The target is a CARD domain-containing protein from Amphimedon queenslandica.

Target sequence: MNYATLVDAITNNLYRVTNGLYAKGLIPMETVSHIQTANAISDIVKSGQLMSVLQKQLEASSTPEQYLTEVCHILINQQHRTLTDIATSILHQLGKSKLVNVGSHTALPSPLHDESKAPVTNRR

Starting binder sequence: SLEERFEEIVEEFKEVLEEVEEKIDEGKISSSDLAVALFGKTFLEFIEGSEDFTEEDLEELIEIIEEYIERLEKILDN

The two are predicted to dock like this:
Amino acid sequence: MNYATLVDAITNNLYRVTNGLYAKGLIPMETVSHIQTANAISDIVKSGQLMSVLQKQLEASSTPEQYLTEVCHILINQQHRTLTDIATSILHQLGKSKLVNVGSHTALPSPLHDESKAPVTNRR
Amino acid sequence: SLEERFEEIVEEFKEVLEEVEEKIDEGKISSSDLAVALFGKTFLEFIEGSEDFTEEDLEELIEIIEEYIERLEKILDN
Repeated sequence: MNYATLVDAITNNLYRVTNGLYAKGLIPMETVSHIQTANAISDIVKSGQLMSVLQKQLEASSTPEQYLTEVCHILINQQHRTLTDIATSILHQLGKSKLVNVGSHTALPSPLHDESKAPVTNRR
Repeated sequence: SLEERFEEIVEEFKEVLEEVEEKIDEGKISSSDLAVALFGKTFLEFIEGSEDFTEEDLEELIEIIEEYIERLEKILDN
């Protein structure tokens, strides 16, 4: 287990993740300012604070599944394996919740009866 | 000690997360409560992967973890 590598990845990606979340309106400016300026606080504490803010924003959201999906896309967009694995796990669990409600999940279906074809607007 | 309290609260956090994960596997939990649990598990993994906490870190982490445990316990009470 590469604990130093994990902490370094979080440190470098923490600021990018925080900025990305703010640009999408997923966290308040106060959180961004705190994380960027609190240099006496370790990255683990900042990560916990960010998770707590995400939790509180999720509580306030009228569309929590959409909120989570947007957060996960920000994490995946960092193109970091650990962050992608976490985000993928969340999206997978969201899919399990939807599947329980719908009660349908097929492993593979290739839709053979696609009614519309992608139009080619031009030869280009 | 502060270190002993931290170790105790991390163990409690882990135990509560395991109970919530059991509810998730049974399909007894909402999507928002699922998210709380997954963010908590992510945070726990970062904590367990880290070393050399300062005294200030421990105080802050305990506070954050206590808030998380309270949230997770609300999920379990429902």

All structures and binding outcomes below came from a model, and none was measured.

The first variant, A35I/F53Y, was predicted to leave the starting design the better binder. It put a larger, branched side chain in the binder's second helix and added a hydroxyl to a loop aromatic. Neither design could be placed reliably on the target, so contacts could not explain the difference. The starting design remained the running best.

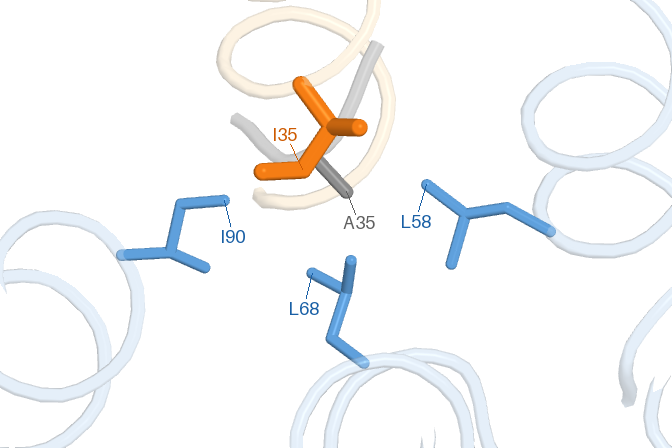
Binder mutation A35I beside target L58, L68 and I90, with the old side chain in gray, the new one in orange and target residues in blue. These views use one predicted model apiece and draw its polar contacts as dashes; the description keeps to bonds found in a majority of the models.

With F43K, the modelled grip on the target was looser than before. A hydrophobic ring in the second helix became a flexible, positively charged chain. That may have removed a useful nonpolar surface, but the pose remained uncertain. The mutation was dropped.

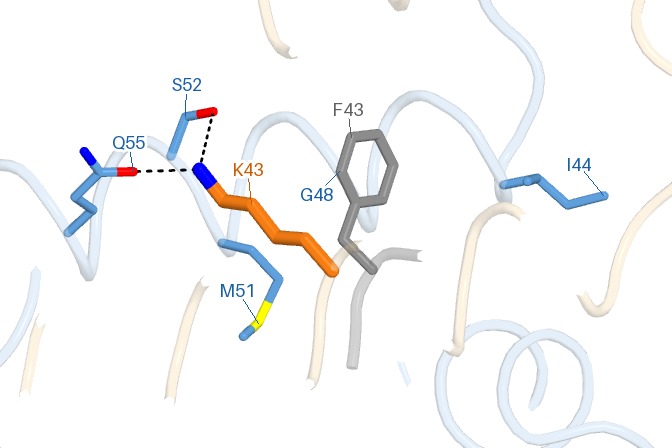
Binder mutation F43K with target I44, G48, M51, S52 and Q55.

For L34E/L38P, predicted affinity went down. Two leucines of the second helix gave way to a charged residue and a proline, which tends to disrupt a helix when placed inside it. Either could have hurt, and with no dependable pose to consult, the cause stayed open. Neither was kept.

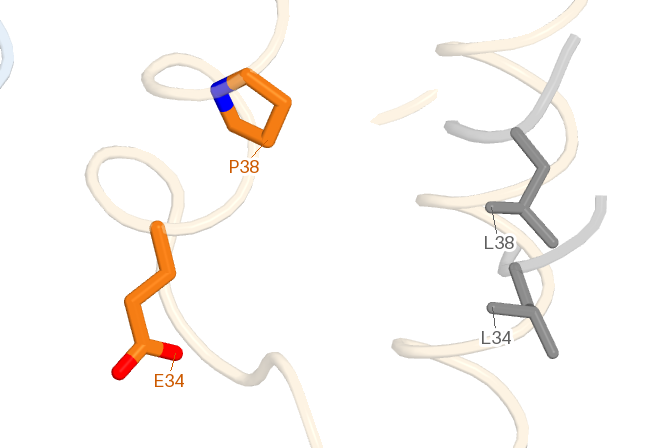
Binder mutations L34E/L38P, with the old binder laid onto the new pose and no target residue near enough to draw.

A35P/Y68F was expected to strengthen binding greatly. A well-defined complex appeared for the first time. Binder P35, early in the second helix where proline is more easily tolerated, rested against target P64, E65 and L68. Binder F68, in the third helix, lay against target M51, S52 and Q55.

A compact proline ring can fit a nonpolar patch, and removing the tyrosine hydroxyl can spare the cost of burying a polar group. Both explanations were plausible, but the mutations arrived together and neither could take the credit alone. This variant became the running best.

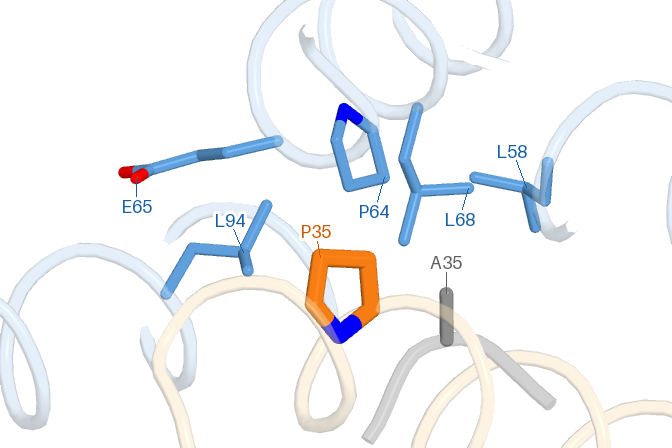
Binder mutation A35P with target L58, P64, E65, L68 and L94.

Once G49E went in, the running best was outperformed in the prediction. The glycine in the binder's second helix had only grazed target T5 and V7. The glutamate lay against target L6 and hydrogen-bonded to its backbone, while binder F46 gained contact with target I44. Backbone amides near the start of a helix often lack partners, so a carboxylate reaching this spot probably served as an anchor. G49E was carried forward.

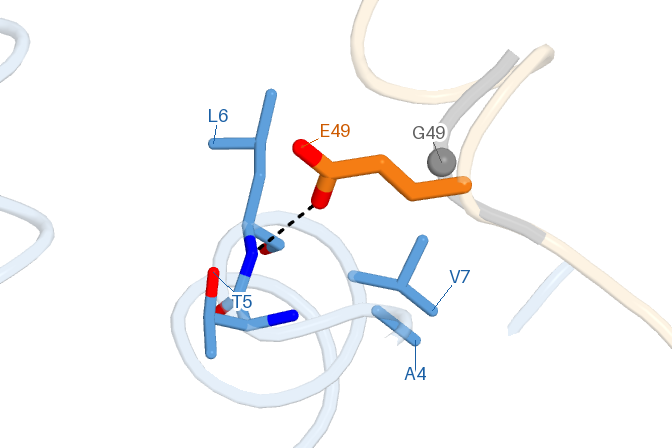
Binder mutation G49E with target A4, T5, L6 and V7.

The R71T variant's computed hold on the target was much looser. In the binder's third helix, arginine had leaned on target Q55 and E59 and formed a salt bridge with E59. Threonine still touched both, but offered a neutral hydrogen bond in place of the charge pair. Binder V36 also gained contact with target L58. Losing the salt bridge may have been costly in this particular setting, and the running best kept its arginine.

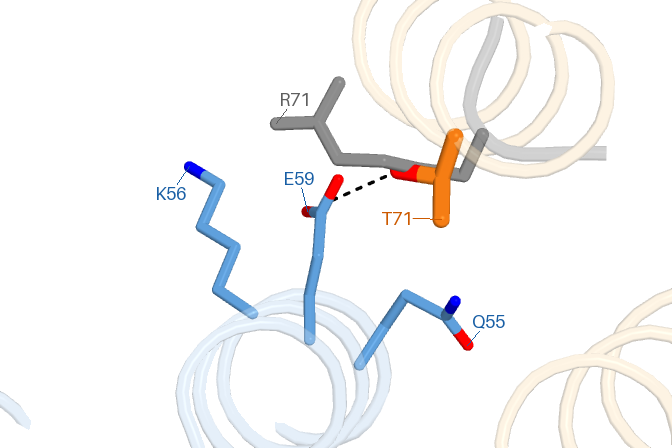
Binder mutation R71T with target Q55, K56 and E59.

E56Q/E67D/K74E sent predicted affinity sharply down. All three mutations lay in the third helix. Binder E67 had made a hydrogen bond to target S52 and a salt bridge to target K56, and the shorter aspartate kept only the salt bridge. Binder position 56 stayed at the fringe, near target A40. K74E erased a faint contact with target E59 and brought a like charge into its neighborhood.

Reduced reach and charge repulsion were both possible causes, and a new contact between binder F43 and target G48 did not compensate. The set was discarded.

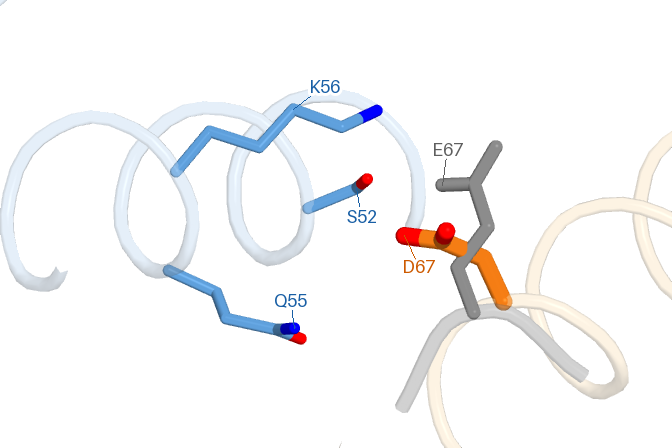
Binder mutation E67D with target S52, Q55 and K56.

The model's estimate was that F39I/E56Y/L61H greatly weakened binding. Binder F39, in the second helix, had covered target M51, L54, Q55 and L58. In the third helix, binder E56 and L61 had only brushed target A40 and V45, respectively. After the mutations, the complex no longer had a reliable arrangement. A β-branched residue at 39 or a polar ring at 61 might have fitted poorly, but the effects could not be separated. The running best stood.

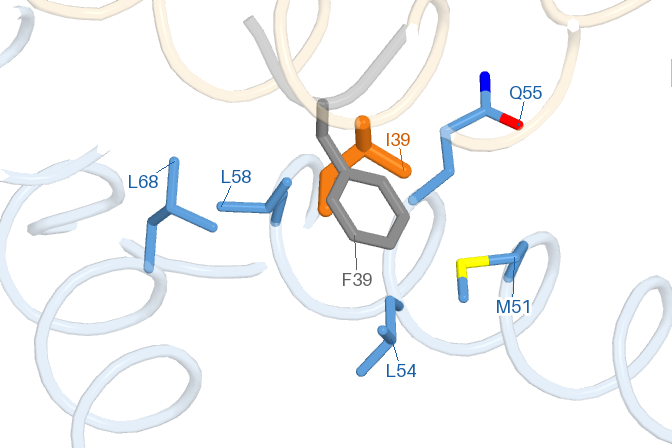
Binder mutation F39I with target M51, L54, Q55, L58 and L68.

Against K41V/E45A/E51I, the running best was predicted to be by far the better binder. Binder K41 and E45, in the second helix, had made only glancing contact with target Q93 and L6, respectively, and the loop residue E51 had no lasting partner. Yet replacing these charges with nonpolar groups left the pose unresolved. Such sparse contacts did not explain so large a loss, and the variant was set aside.

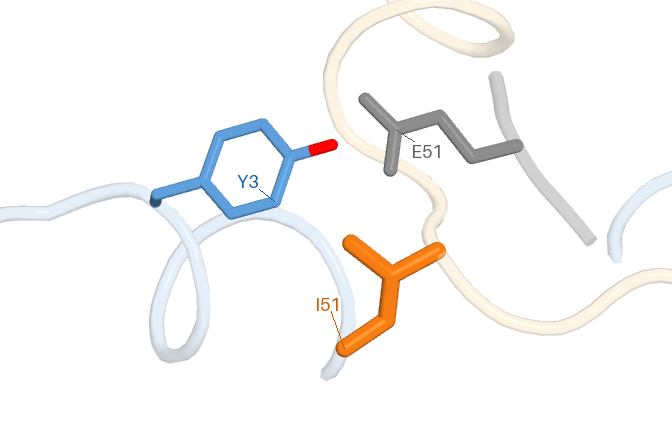
Binder mutation E51I with target Y3.

With D57E, the predicted grip was far looser than before. The aspartate in the binder's third helix had hydrogen-bonded to target S42, a loop residue, and rested against target V45. Glutamate kept the charge and added just one methylene, yet the model could no longer settle on a pose. The extra length may have been awkward in this version of the interface. D57 was retained.

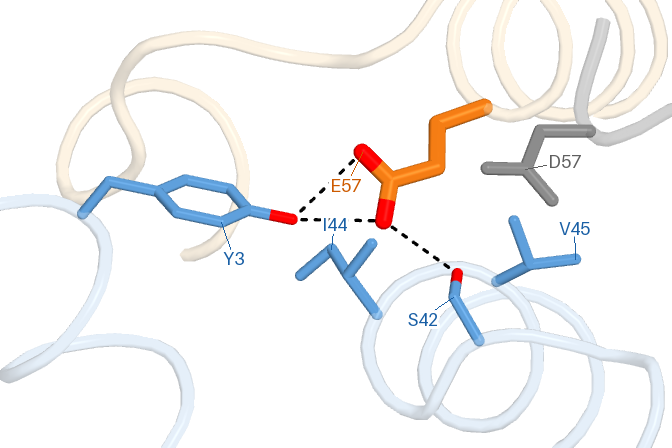
Binder mutation D57E with target Y3, S42, I44 and V45.

For S30P/F39L/R71T, computed affinity went up. Binder position 30, in a loop, had no persistent target contact before or after. The smaller L39 let go of target M51 but kept L54, Q55 and L58. Binder T71 gave up the salt bridge and hydrogen-bonded to both target Q55 and E59. Elsewhere, binder P35 gained target L58, binder L38 gained target L68 and binder F43 gained target G48, while binder F46 lost target M51.

R71T had fared badly alone, so its effect evidently depended on its companions. Perhaps the smaller side chains let the helices settle differently, or the proline stiffened the loop. All three mutations entered the running best.

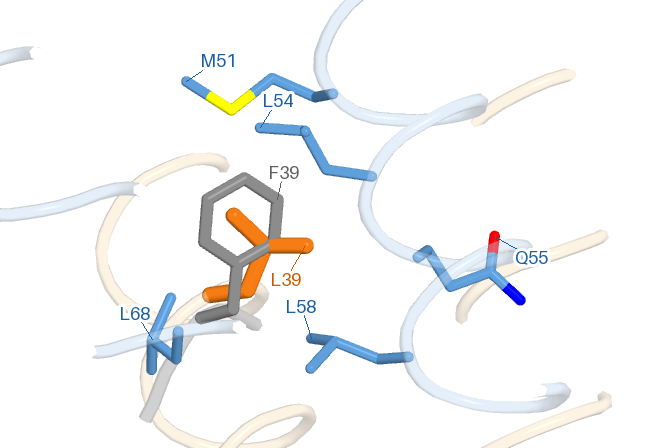
Binder mutation F39L with target M51, L54, Q55, L58 and L68.

L39N/T42L was predicted to strengthen binding. Both positions lay in the second helix. Binder N39 kept contact with target L58 and traded L54 and Q55 for a hydrogen bond to the backbone of target M51. Binder T42 had merely skimmed target L6, M51, I86 and I90, whereas leucine sat firmly against L6 and M51, a natural match for those hydrophobic side chains.

Binder F46 regained target M51 but lost target L6, and target S52 passed from binder I64 to binder F68. Binder P35 lost target L58. Better nonpolar filling, the new hydrogen bond or both could have accounted for the gain. The pair was carried forward.

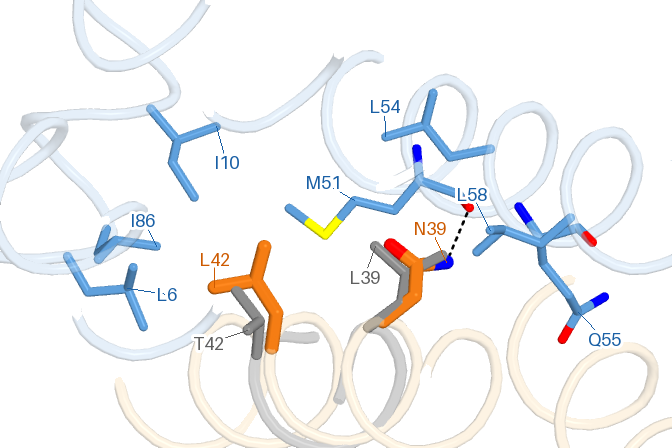
Binder mutations L39N/T42L with target L6, I10, M51, L54, Q55, L58 and I86.

When L42I/I64M went in, the running best remained much the stronger binder in the prediction. Binder I42 held target M51 but no longer reached L6. In the third helix, binder M64 touched target G48 and Q49, as isoleucine had. Binder F46 also lost target I10 and T11, and binder E67 lost its hydrogen bond to target S52. Although both swaps preserved hydrophobicity, the altered shapes seem to have unsettled neighboring contacts. Neither was adopted.

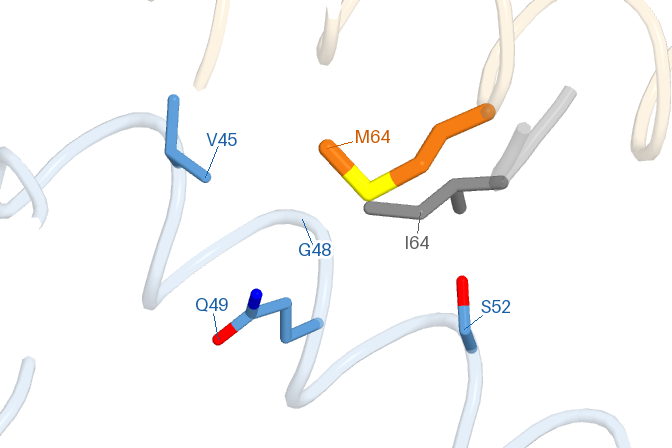
Binder mutation I64M with target V45, G48, Q49 and S52.

The E45R/I47V/D57E variant's modelled grip was about as tight as before. In the second helix, binder R45 turned a slight touch on target L6 into fuller contact with L6 and I86, while position 47 stayed clear of the target. Binder E57 kept the hydrogen bond to target S42 and lay against S42, I44 and V45. Binder L38 gained target I90, and binder L61 lost target V45.

Glutamate at 57 was therefore tolerated in this context, and the added contacts brought no clear benefit. The running best was unchanged.

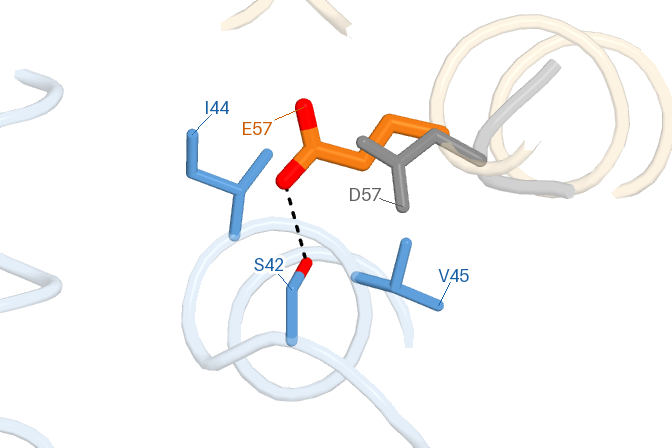
Binder mutation D57E with target S42, I44 and V45.

L34I/L38Y/E49P drove predicted affinity steeply down. All three positions had engaged the target from the second helix. Binder L34 had touched target L94, binder L38 had nestled among target L68, Q93 and L94, and binder E49 had by now been hydrogen-bonding to the backbone of both target L6 and V7. The variant had no trustworthy pose. Proline could not supply the carboxylate's hydrogen bonds, and tyrosine may have crowded the leucine's site, though no single cause was isolated. The variant was dropped.

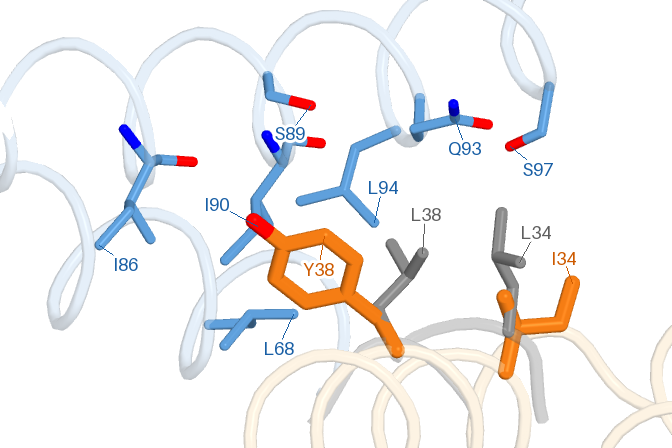
Binder mutations L34I/L38Y, with the variant laid onto the earlier design's pose, beside target L68, I86, S89, I90, Q93, L94 and S97.

K14R/A37V/D57E was expected to leave binding roughly unchanged. Binder positions 14 and 37, in the first and second helices, stayed out of regular contact with the target. Binder E57 again bonded to target S42 and touched S42 and V45, and binder L61 again lost target V45. Binder S31 gained a hydrogen bond to target N101. The longer acid may simply have taken over some of its neighbor's contact. These mutations were not kept.

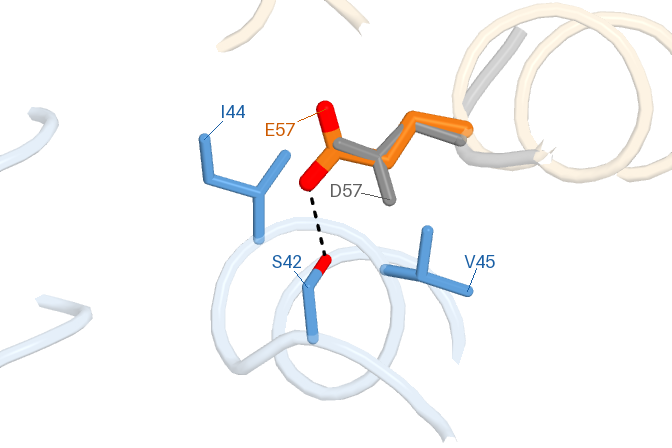
Binder mutation D57E with target S42, I44 and V45.

With N39L/E60H, the running best was about matched as a predicted binder. Binder L39 gave up the hydrogen bond to the backbone of target M51, kept L58 and recovered L54 and Q55. In the third helix, binder H60 rested on target V45 just as glutamate had. Binder P35 regained target L58, while binder F68 lost target S52. Hydrogen bonding and nonpolar contact appeared to be comparable options at 39, although the accompanying mutation left that uncertain. The running best stayed in place.

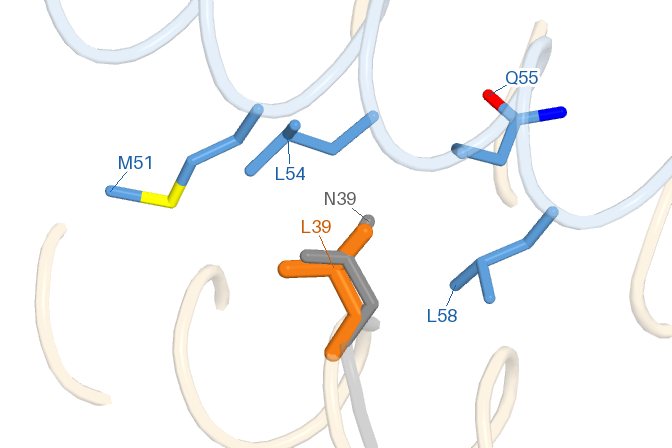
Binder mutation N39L with target M51, L54, Q55 and L58.

The best design overall was the one reached with L39N/T42L. Relative to the start it carried S30P/A35P/F39N/T42L/G49E/Y68F/R71T, and it was predicted to bind far better, through a well-defined interface.

Final binder sequence: SLEERFEEIVEEFKEVLEEVEEKIDEGKIPSSDLPVALNGKLFLEFIEESEDFTEEDLEELIEIIEEFIETLEKILDN

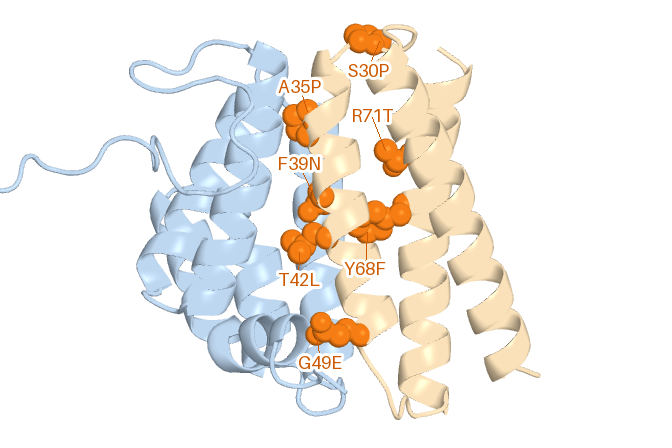
The whole final complex, with the target in pale blue, the binder in pale orange and side chains that differ from the start as orange spheres.

For this target, the predictions favored a largely hydrophobic face on the binder's second helix. Binder L34, P35, V36 and L38 supplied compact nonpolar side chains to the patch formed by target L58, P64, L68 and L94. Binder L42 fitted against target L6 and M51, and the rings of F43 and F46 gathered around M51, with F46 extending to target V7, I10 and I44. Position 39 accepted asparagine or leucine. Further contact came from binder F53 on target I44, binder L61 on target V45, binder I64 on target G48 and Q49, and binder F68 on target M51, S52 and Q55.

Around that face, the predictions favored polar groups with suitable reach: glutamate at binder 49 for the backbone of target L6 and V7, an acid at 57 for target S42, glutamate at 67 for target S52 and K56, and a hydrogen-bond donor at 71 for target Q55 and E59. Aspartate was the safer acid at 57, and threonine at 71 was favored only when it arrived with S30P/F39L.

The predictions argued against lysine at binder 43. They also disfavored combinations that put proline at 38 or 49, tyrosine at 38, isoleucine at 39 or 42, or aspartate at 67, or that stripped the charges from 41, 45 and 51. Those warnings apply to the combinations tried, since a mutation's predicted effect could change with the rest of the binder.